Shaping a nanobody against an AlpA family transcriptional regulator

A surface that mixes greasy side chains, exposed backbone and charged groups asks a binder to cover the first without stranding the others away from water. This site, on an AlpA family transcriptional regulator from Pseudomonadota, posed that problem. All structures and binding outcomes described here were computed predictions, not measurements.

The target sequence was: MAQRTDTSTIPDALKNFDSLPDSANVRQSVVQGLVGCSAATVWRMVKRGSLPAPRKLSERVTTWNVGELRKALAE

The starting nanobody was: QVQLQESGGGLVQAGGSLRLSCKASGISSRILRTTWYRQAPGKERELVALILGSGSTETVDSVKGRFTISRDNVQNTVYLEMNNLKPEDTAVYYCNALLSEGLRQYWGQGTQVTVSS

Predicted complex (target, then binder):
């Protein structure tokens, strides 16, 4: 049975996630892609502690640390 | 090659229960998260529940308290236990897994759940 979805449907930042250092930061769209959920679910998971809290690079730029995201996905 | 196979769907009366399975085979890297989505006719596909590699879970409000997601790492199977089913739960249910190698997503073919009143 043919695969219906490939990596081309993932945001460009997500495509490169494996190569990012733990010190890097990514925006919400990458977090949504990693988790497979809506923005609302991302924020719910942050509130519950299932995802790390974001960092504000500026008043308008909210990011997540790559190392913290990897830890949240690890078993 | 990585394959996901959903099973456990079917026809059930309102108030009934079903347990869906998503079995992964051909796994060559860690599964970072598994999600269940559903799509009813004429509607957009929506998230139902997810489980991260860490074991953390999330369910959407419309099914919270009724649906439970869980994982068996020995059998590489993720379950969606659905209780107190309602006609509005009628949909095709799909599982999706994100694997660490290349951050590739894999989809199952879907399993139909039909809840009659």
């Amino acid at each position: 049975m043919a695969q219906r979805t490939d990596t081309s449907t993932i945001p460009d930042a997500l495509k490169n996630f494996d190569s990012l250092p733990d010190s890097a930061n990514v925006r919400q769209s990458v977090v949504q892609g990693l988790v497979g959920c809506s923005a609302a679910t991302v924020w719910r998971m942050v509130k519950r502690g299932s995802l790390p809290a974001p960092r504000k690079l500026s008043e308008r730029v909210t990011t997540w640390n790559v190392g913290e995201l990897r830890k949240a996905l690890a078993e | 090659q990585v394959q996901l196979q959903e099973s456990g769907g079917g026809l059930v009366q309102a108030g009934g229960s079903l347990r869906l399975s998503c079995k992964a085979s051909g796994i060559s890297s860690r599964i970072l998260r598994t999600t269940w989505y559903r799509q009813a006719p004429g509607k957009e596909r929506e998230l139902v529940a997810l489980i991260l590699g860490s074991g953390s879970t999330e369910t959407v409000d419309s099914v919270k308290g009724r649906f439970t997601i869980s994982r068996d790492n020995v059998q590489n199977t993720v379950y969606l236990e659905m209780n107190n089913l309602k006609p509005e739960d009628t949909a095709v249910y799909y599982c999706n897994a994100l694997l660490s190698e290349g951050l590739r997503q894999y989809w199952g073919q879907g399993t139909q759940v039909t809840v009659s009143s």

Numbering is sequential along each chain, with no antibody scheme. Every replacement was in the binder and was made on the running best, initially the starting nanobody.

Trial 1 combined G53K in CDR2 with S100R in CDR3 and was predicted to bind far worse. G53 had made a backbone hydrogen bond with target L73, while S100 only grazed target D18. The variant could not be placed reliably on the target, so neither replacement could be singled out.

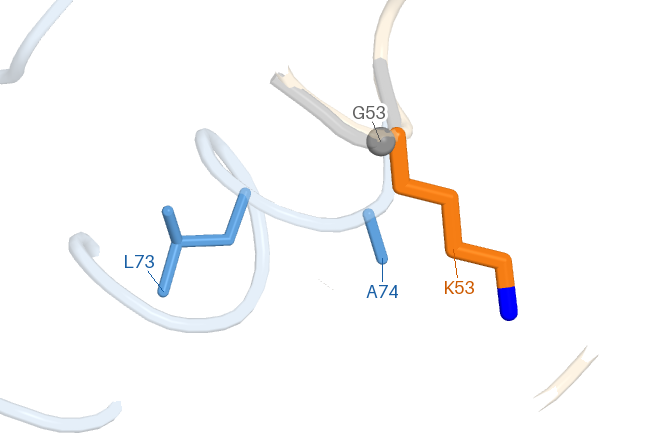
G53K near target L73 and A74, with the old side chain gray, the new one orange and target residues blue. Each close-up shows one of several predicted models, with close polar atoms joined by dashes; the description keeps to bonds found in a majority of the models.

In trial 2, L52F in CDR2 and G102Y in CDR3 also made predicted binding far worse. L52 had rested against target M45, and the G102 backbone had hydrogen-bonded to target D18. Either new ring may have been too bulky, but no dependable complex emerged to show it.

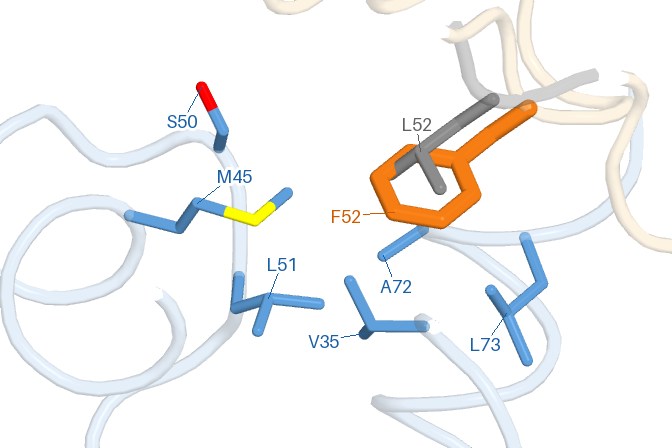
L52F among target V35, M45, S50 and L73.

Trial 3 paired R33N in CDR1 with L103Y in CDR3, and predicted binding fell sharply. Binder R33 had hydrogen-bonded to the backbone of target G33, L34 and V35, and L103 had lain against target L14 and F17. Asparagine is probably too short to reproduce those bonds, although the variant's placement was uncertain and the tyrosine may have contributed.

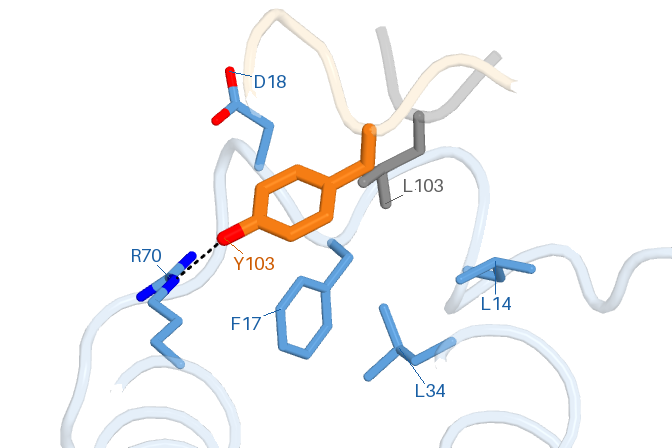
L103Y beside target L14, F17, D18 and L34.

With L52R and L103A, the design in trial 4 was predicted to bind far worse. One replacement put a charge where leucine had met target M45, and the other shortened the contact with target L14 and F17. No clear binding mode remained, and the two effects could not be separated.

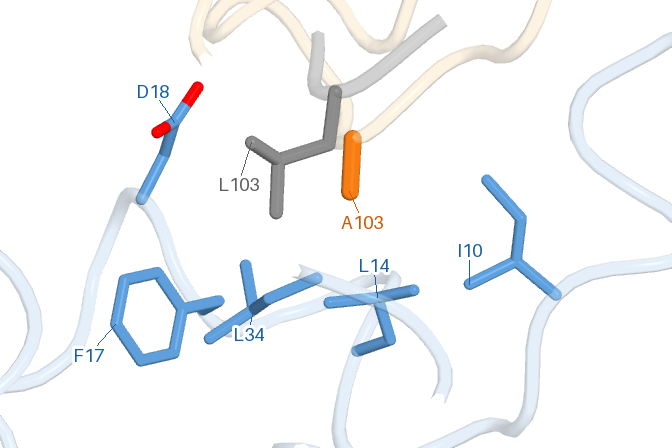
L103A laid onto the earlier design's pose, near target L14, F17 and L34.

Trial 5 brought S54W in CDR2 and Q105I in CDR3, for a large loss in predicted binding. S54 had hydrogen-bonded to the backbone of target A72 and L73, whereas Q105 only skimmed target T5, I10 and G33. Tryptophan might have crowded that close backbone approach, but there was no trustworthy geometry to check.

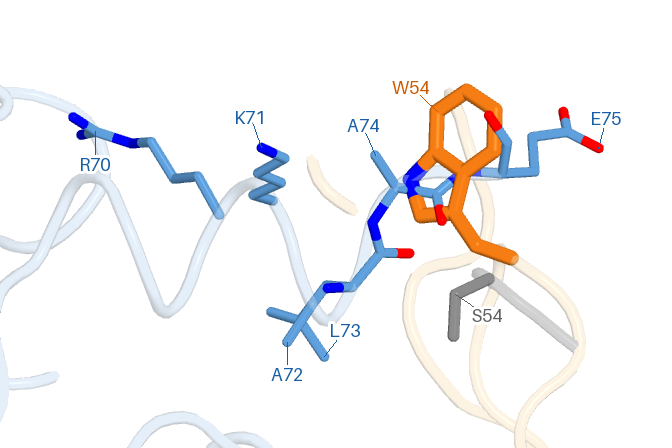
S54W laid onto the earlier design's pose, alongside target R70 through E75.

S100Y, alone in trial 6, was predicted to bind far worse. Serine had sat just within reach of target D18, and with tyrosine the nanobody had no well-defined position. Even this marginal contact seemed to offer little room for a ring.

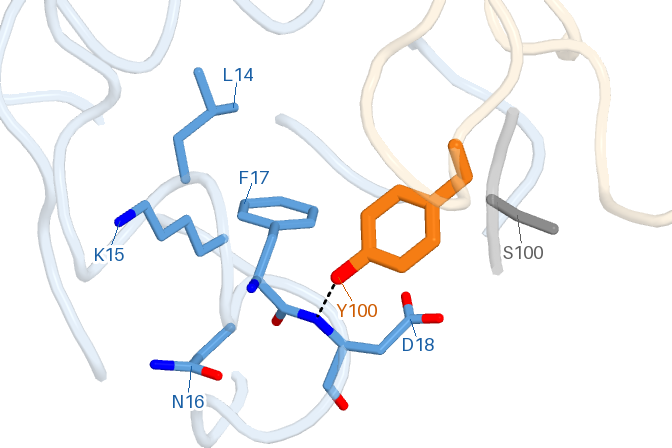
S100Y next to target L14 through D18.

In trial 7, R33W together with L98N in CDR3 gave much worse predicted binding. Tryptophan cannot offer the target backbone arginine's several hydrogen bond donors, and asparagine put a polar group where L98 had met target L34. Either could explain why no convincing complex was found.

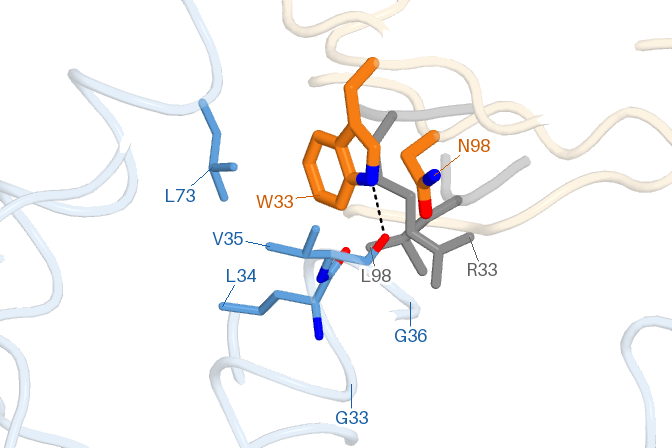
R33W and L98N with target G33, L34, V35 and G36.

Trial 8 made the single replacement L98F, which was predicted to bind far worse. Phenylalanine kept the position hydrophobic, yet the variant had no reliable placement. The contact with target L34 probably depended on leucine's size and shape as well.

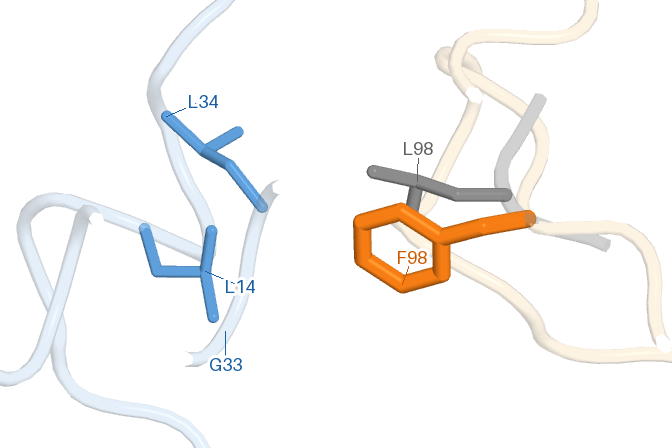
L98F near target L14, G33 and L34.

Trial 9 joined E101R and L103G, both in CDR3, and was predicted to bind better, becoming the running best. Position 101 brushed target D18 both before and after, but the charge reversal may have turned repulsion into attraction. Glycine gave up leucine's packing against target L14 and F17, keeping only faint contact with target L14 and K15, while binder L52 gained a contact with target V35. The nanobody may have settled differently, though neither replacement could be credited alone.

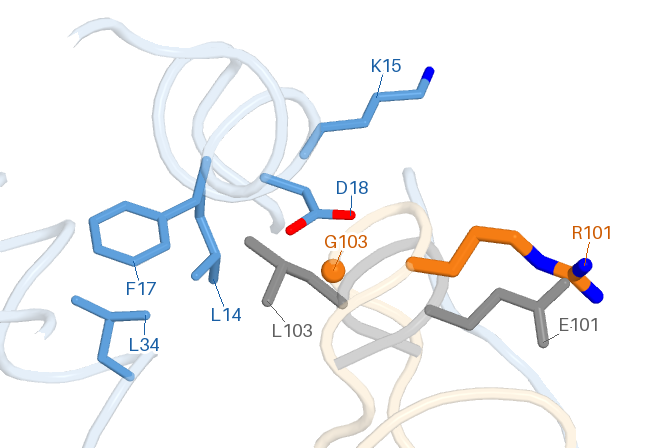
L103G and E101R with target L14, K15, F17 and D18.

G53S in trial 10 was predicted to bind far worse than that new running best. Glycine had bonded backbone to backbone with target L73, and even serine left the complex poorly defined. Along with trial 1, this suggested a tight space or a backbone conformation that suited only glycine.

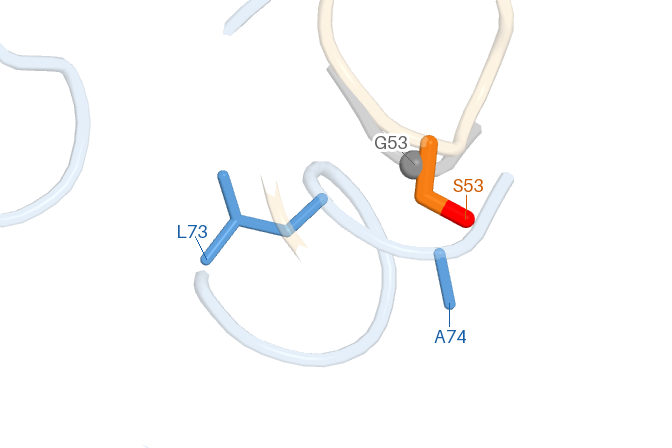
G53S beside target L73 and A74.

Trial 11, S54G, left predicted binding about the same and was not kept. In the running best, S54 had hydrogen-bonded to the backbone of target A72 and, through its own backbone, to target L73 and A74. Glycine made backbone bonds with target A72 and A74, while neighbouring G53 lost its bond to target L73. The rearrangement was apparently an even trade.

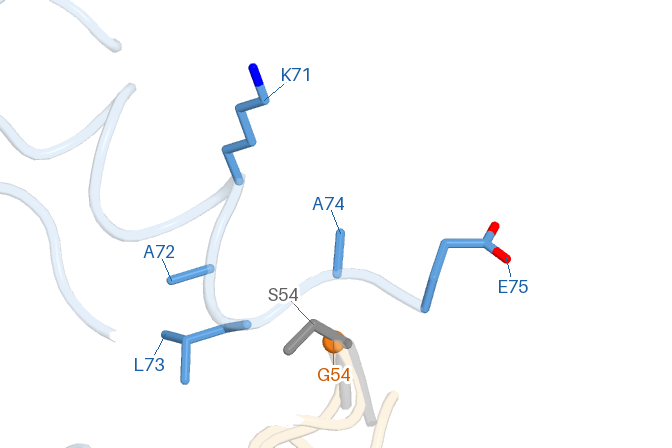
S54G alongside target K71 through E75.

In trial 12, G103E was predicted to bind worse. Glutamate lay against target K15, which glycine had hardly reached, and binder L52 picked up target L73. These added contacts did not explain the loss; the cost of partly burying a charge is one possibility.

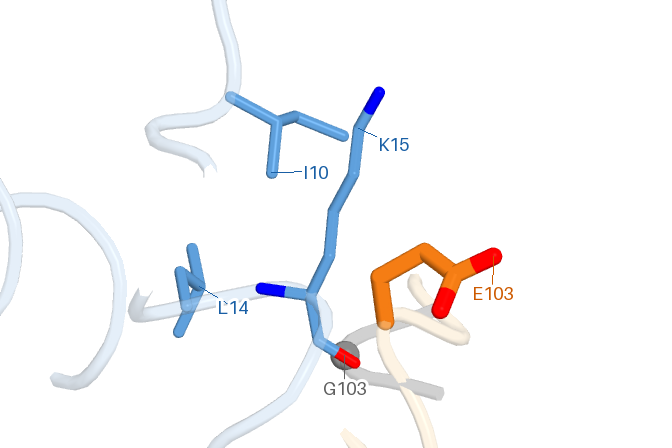
G103E near target I10, L14 and K15.

Trial 13 combined S54G with S56A in CDR2 and was predicted to bind better, so both were carried forward. G54 rearranged the backbone bonds as in trial 11, and A56 settled against target S50, which serine had only grazed. Since S54G alone had been neutral, the gain pointed to S56A, at least alongside G54. A methyl group presumably fitted there without the cost of stripping water from a hydroxyl.

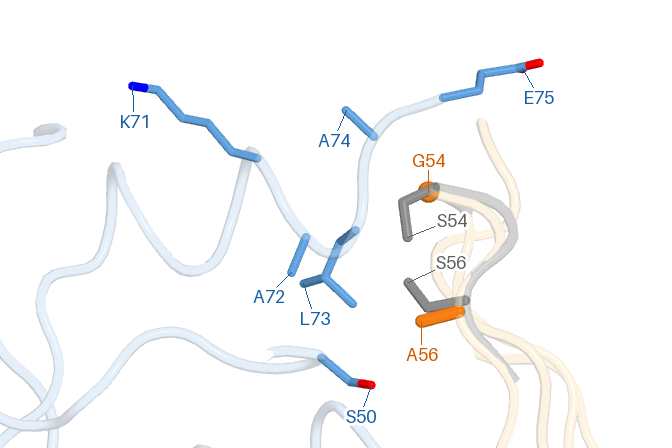
S54G and S56A with target S50, A72, L73 and A74.

T57D in CDR2 and L98N made up trial 14, and predicted binding was far worse. T57 had been at the edge of target R48, where an acid might seem welcome, but the variant found no dependable orientation. As in trial 7, losing the leucine against target L34 was a plausible but unisolated cause.

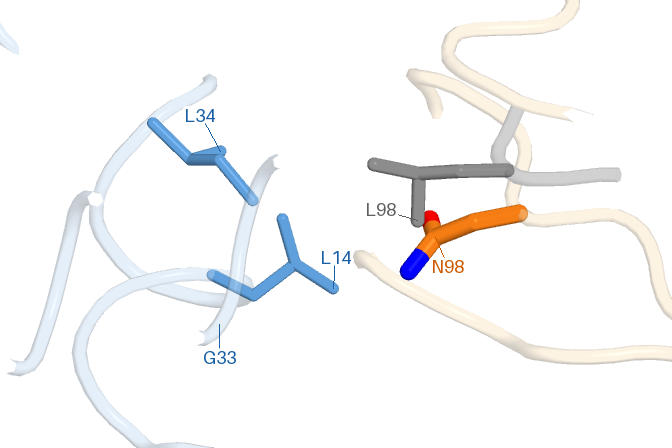
L98N near target L14, G33 and L34.

Trial 15 introduced R30P in CDR1, which was predicted to bind better and entered the running best. Arginine had lightly touched target A74, and proline made no consistent contact. Binder R33 lost its packing against target L34, and hydrogen bonds from binder G54 to target A74 and from binder N73 to target E75 disappeared. The contacts therefore did not account for the gain, though proline may have stiffened the loop in a useful shape.

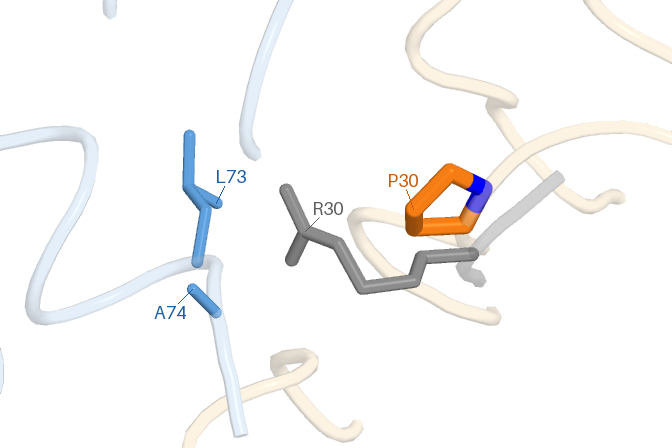
R30P with target L73 and A74.

In trial 16, L52M with G102I was predicted to bind far worse. By then L52 lay against target V35 and M45, and G102 just reached target L14 and K15. The new arrangement was too uncertain to read, but methionine may have fitted less snugly, or isoleucine may have strained CDR3.

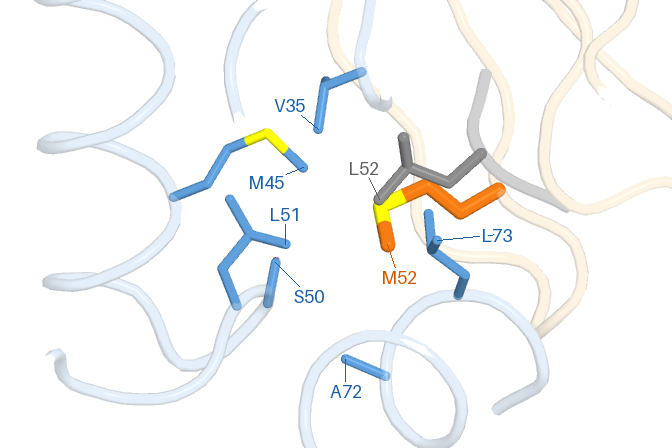
L52M among target V35, M45, S50 and L73.

Trial 17 made the replacement S100H, and predicted binding worsened. Histidine pressed against target D18, where serine had made only glancing contact. As with tyrosine, the ring seemed to cost more than any added contact repaid.

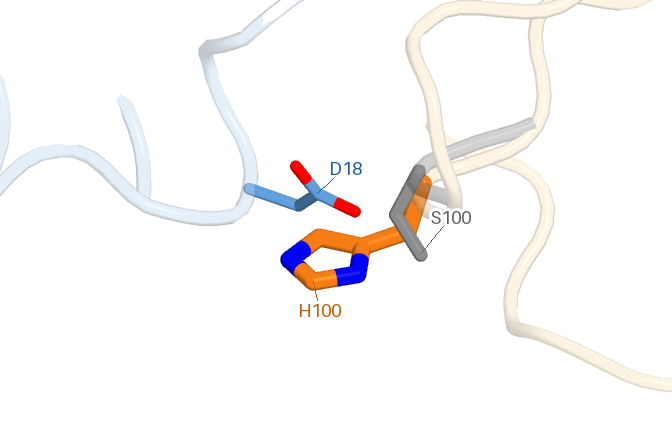
S100H beside target D18.

The best design overall came from trial 15 and carried R30P, S54G, S56A, E101R and L103G. It was predicted to bind far better than the start, with a confidently modelled interface.

Its sequence was: QVQLQESGGGLVQAGGSLRLSCKASGISSPILRTTWYRQAPGKERELVALILGGGATETVDSVKGRFTISRDNVQNTVYLEMNNLKPEDTAVYYCNALLSRGGRQYWGQGTQVTVSS

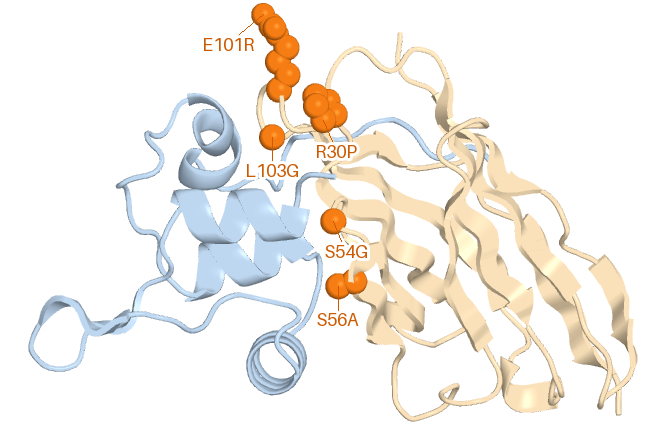
The final complex, with the target pale blue, the binder pale orange and side chains that differ from the start as orange spheres.

Taken together, the predictions favored a leucine-rich binding face: L32 on target L73, L47 on target C37, L50 and L52 on target V35 and M45, and L98 on target L34. Around it, binder R33 hydrogen-bonded to the backbone of target G33 through V35, binder Y37 to that of target G36, and binder G54 to that of target A72. Binder E58 formed salt bridges with target R44 and R48, although binder K64 left a like charge near the latter. Several of these positions were never varied, so their importance rested on modelled contacts alone.

Elsewhere in the binder's loops, the predictions favored proline at 30, glycine at 53, alanine at 56 alongside glycine at 54, serine at 100, and arginine at 101 together with glycine at 103. They argued against a side chain at 53, a ring at 98 or 100, and glutamate at 103. Replacing R33, L52 or G102 also fared badly, though each was tested only in pairs. On this target, predicted binding was best served by keeping the central leucines and backbone-binding arginine while leaving most of the varied loop positions small.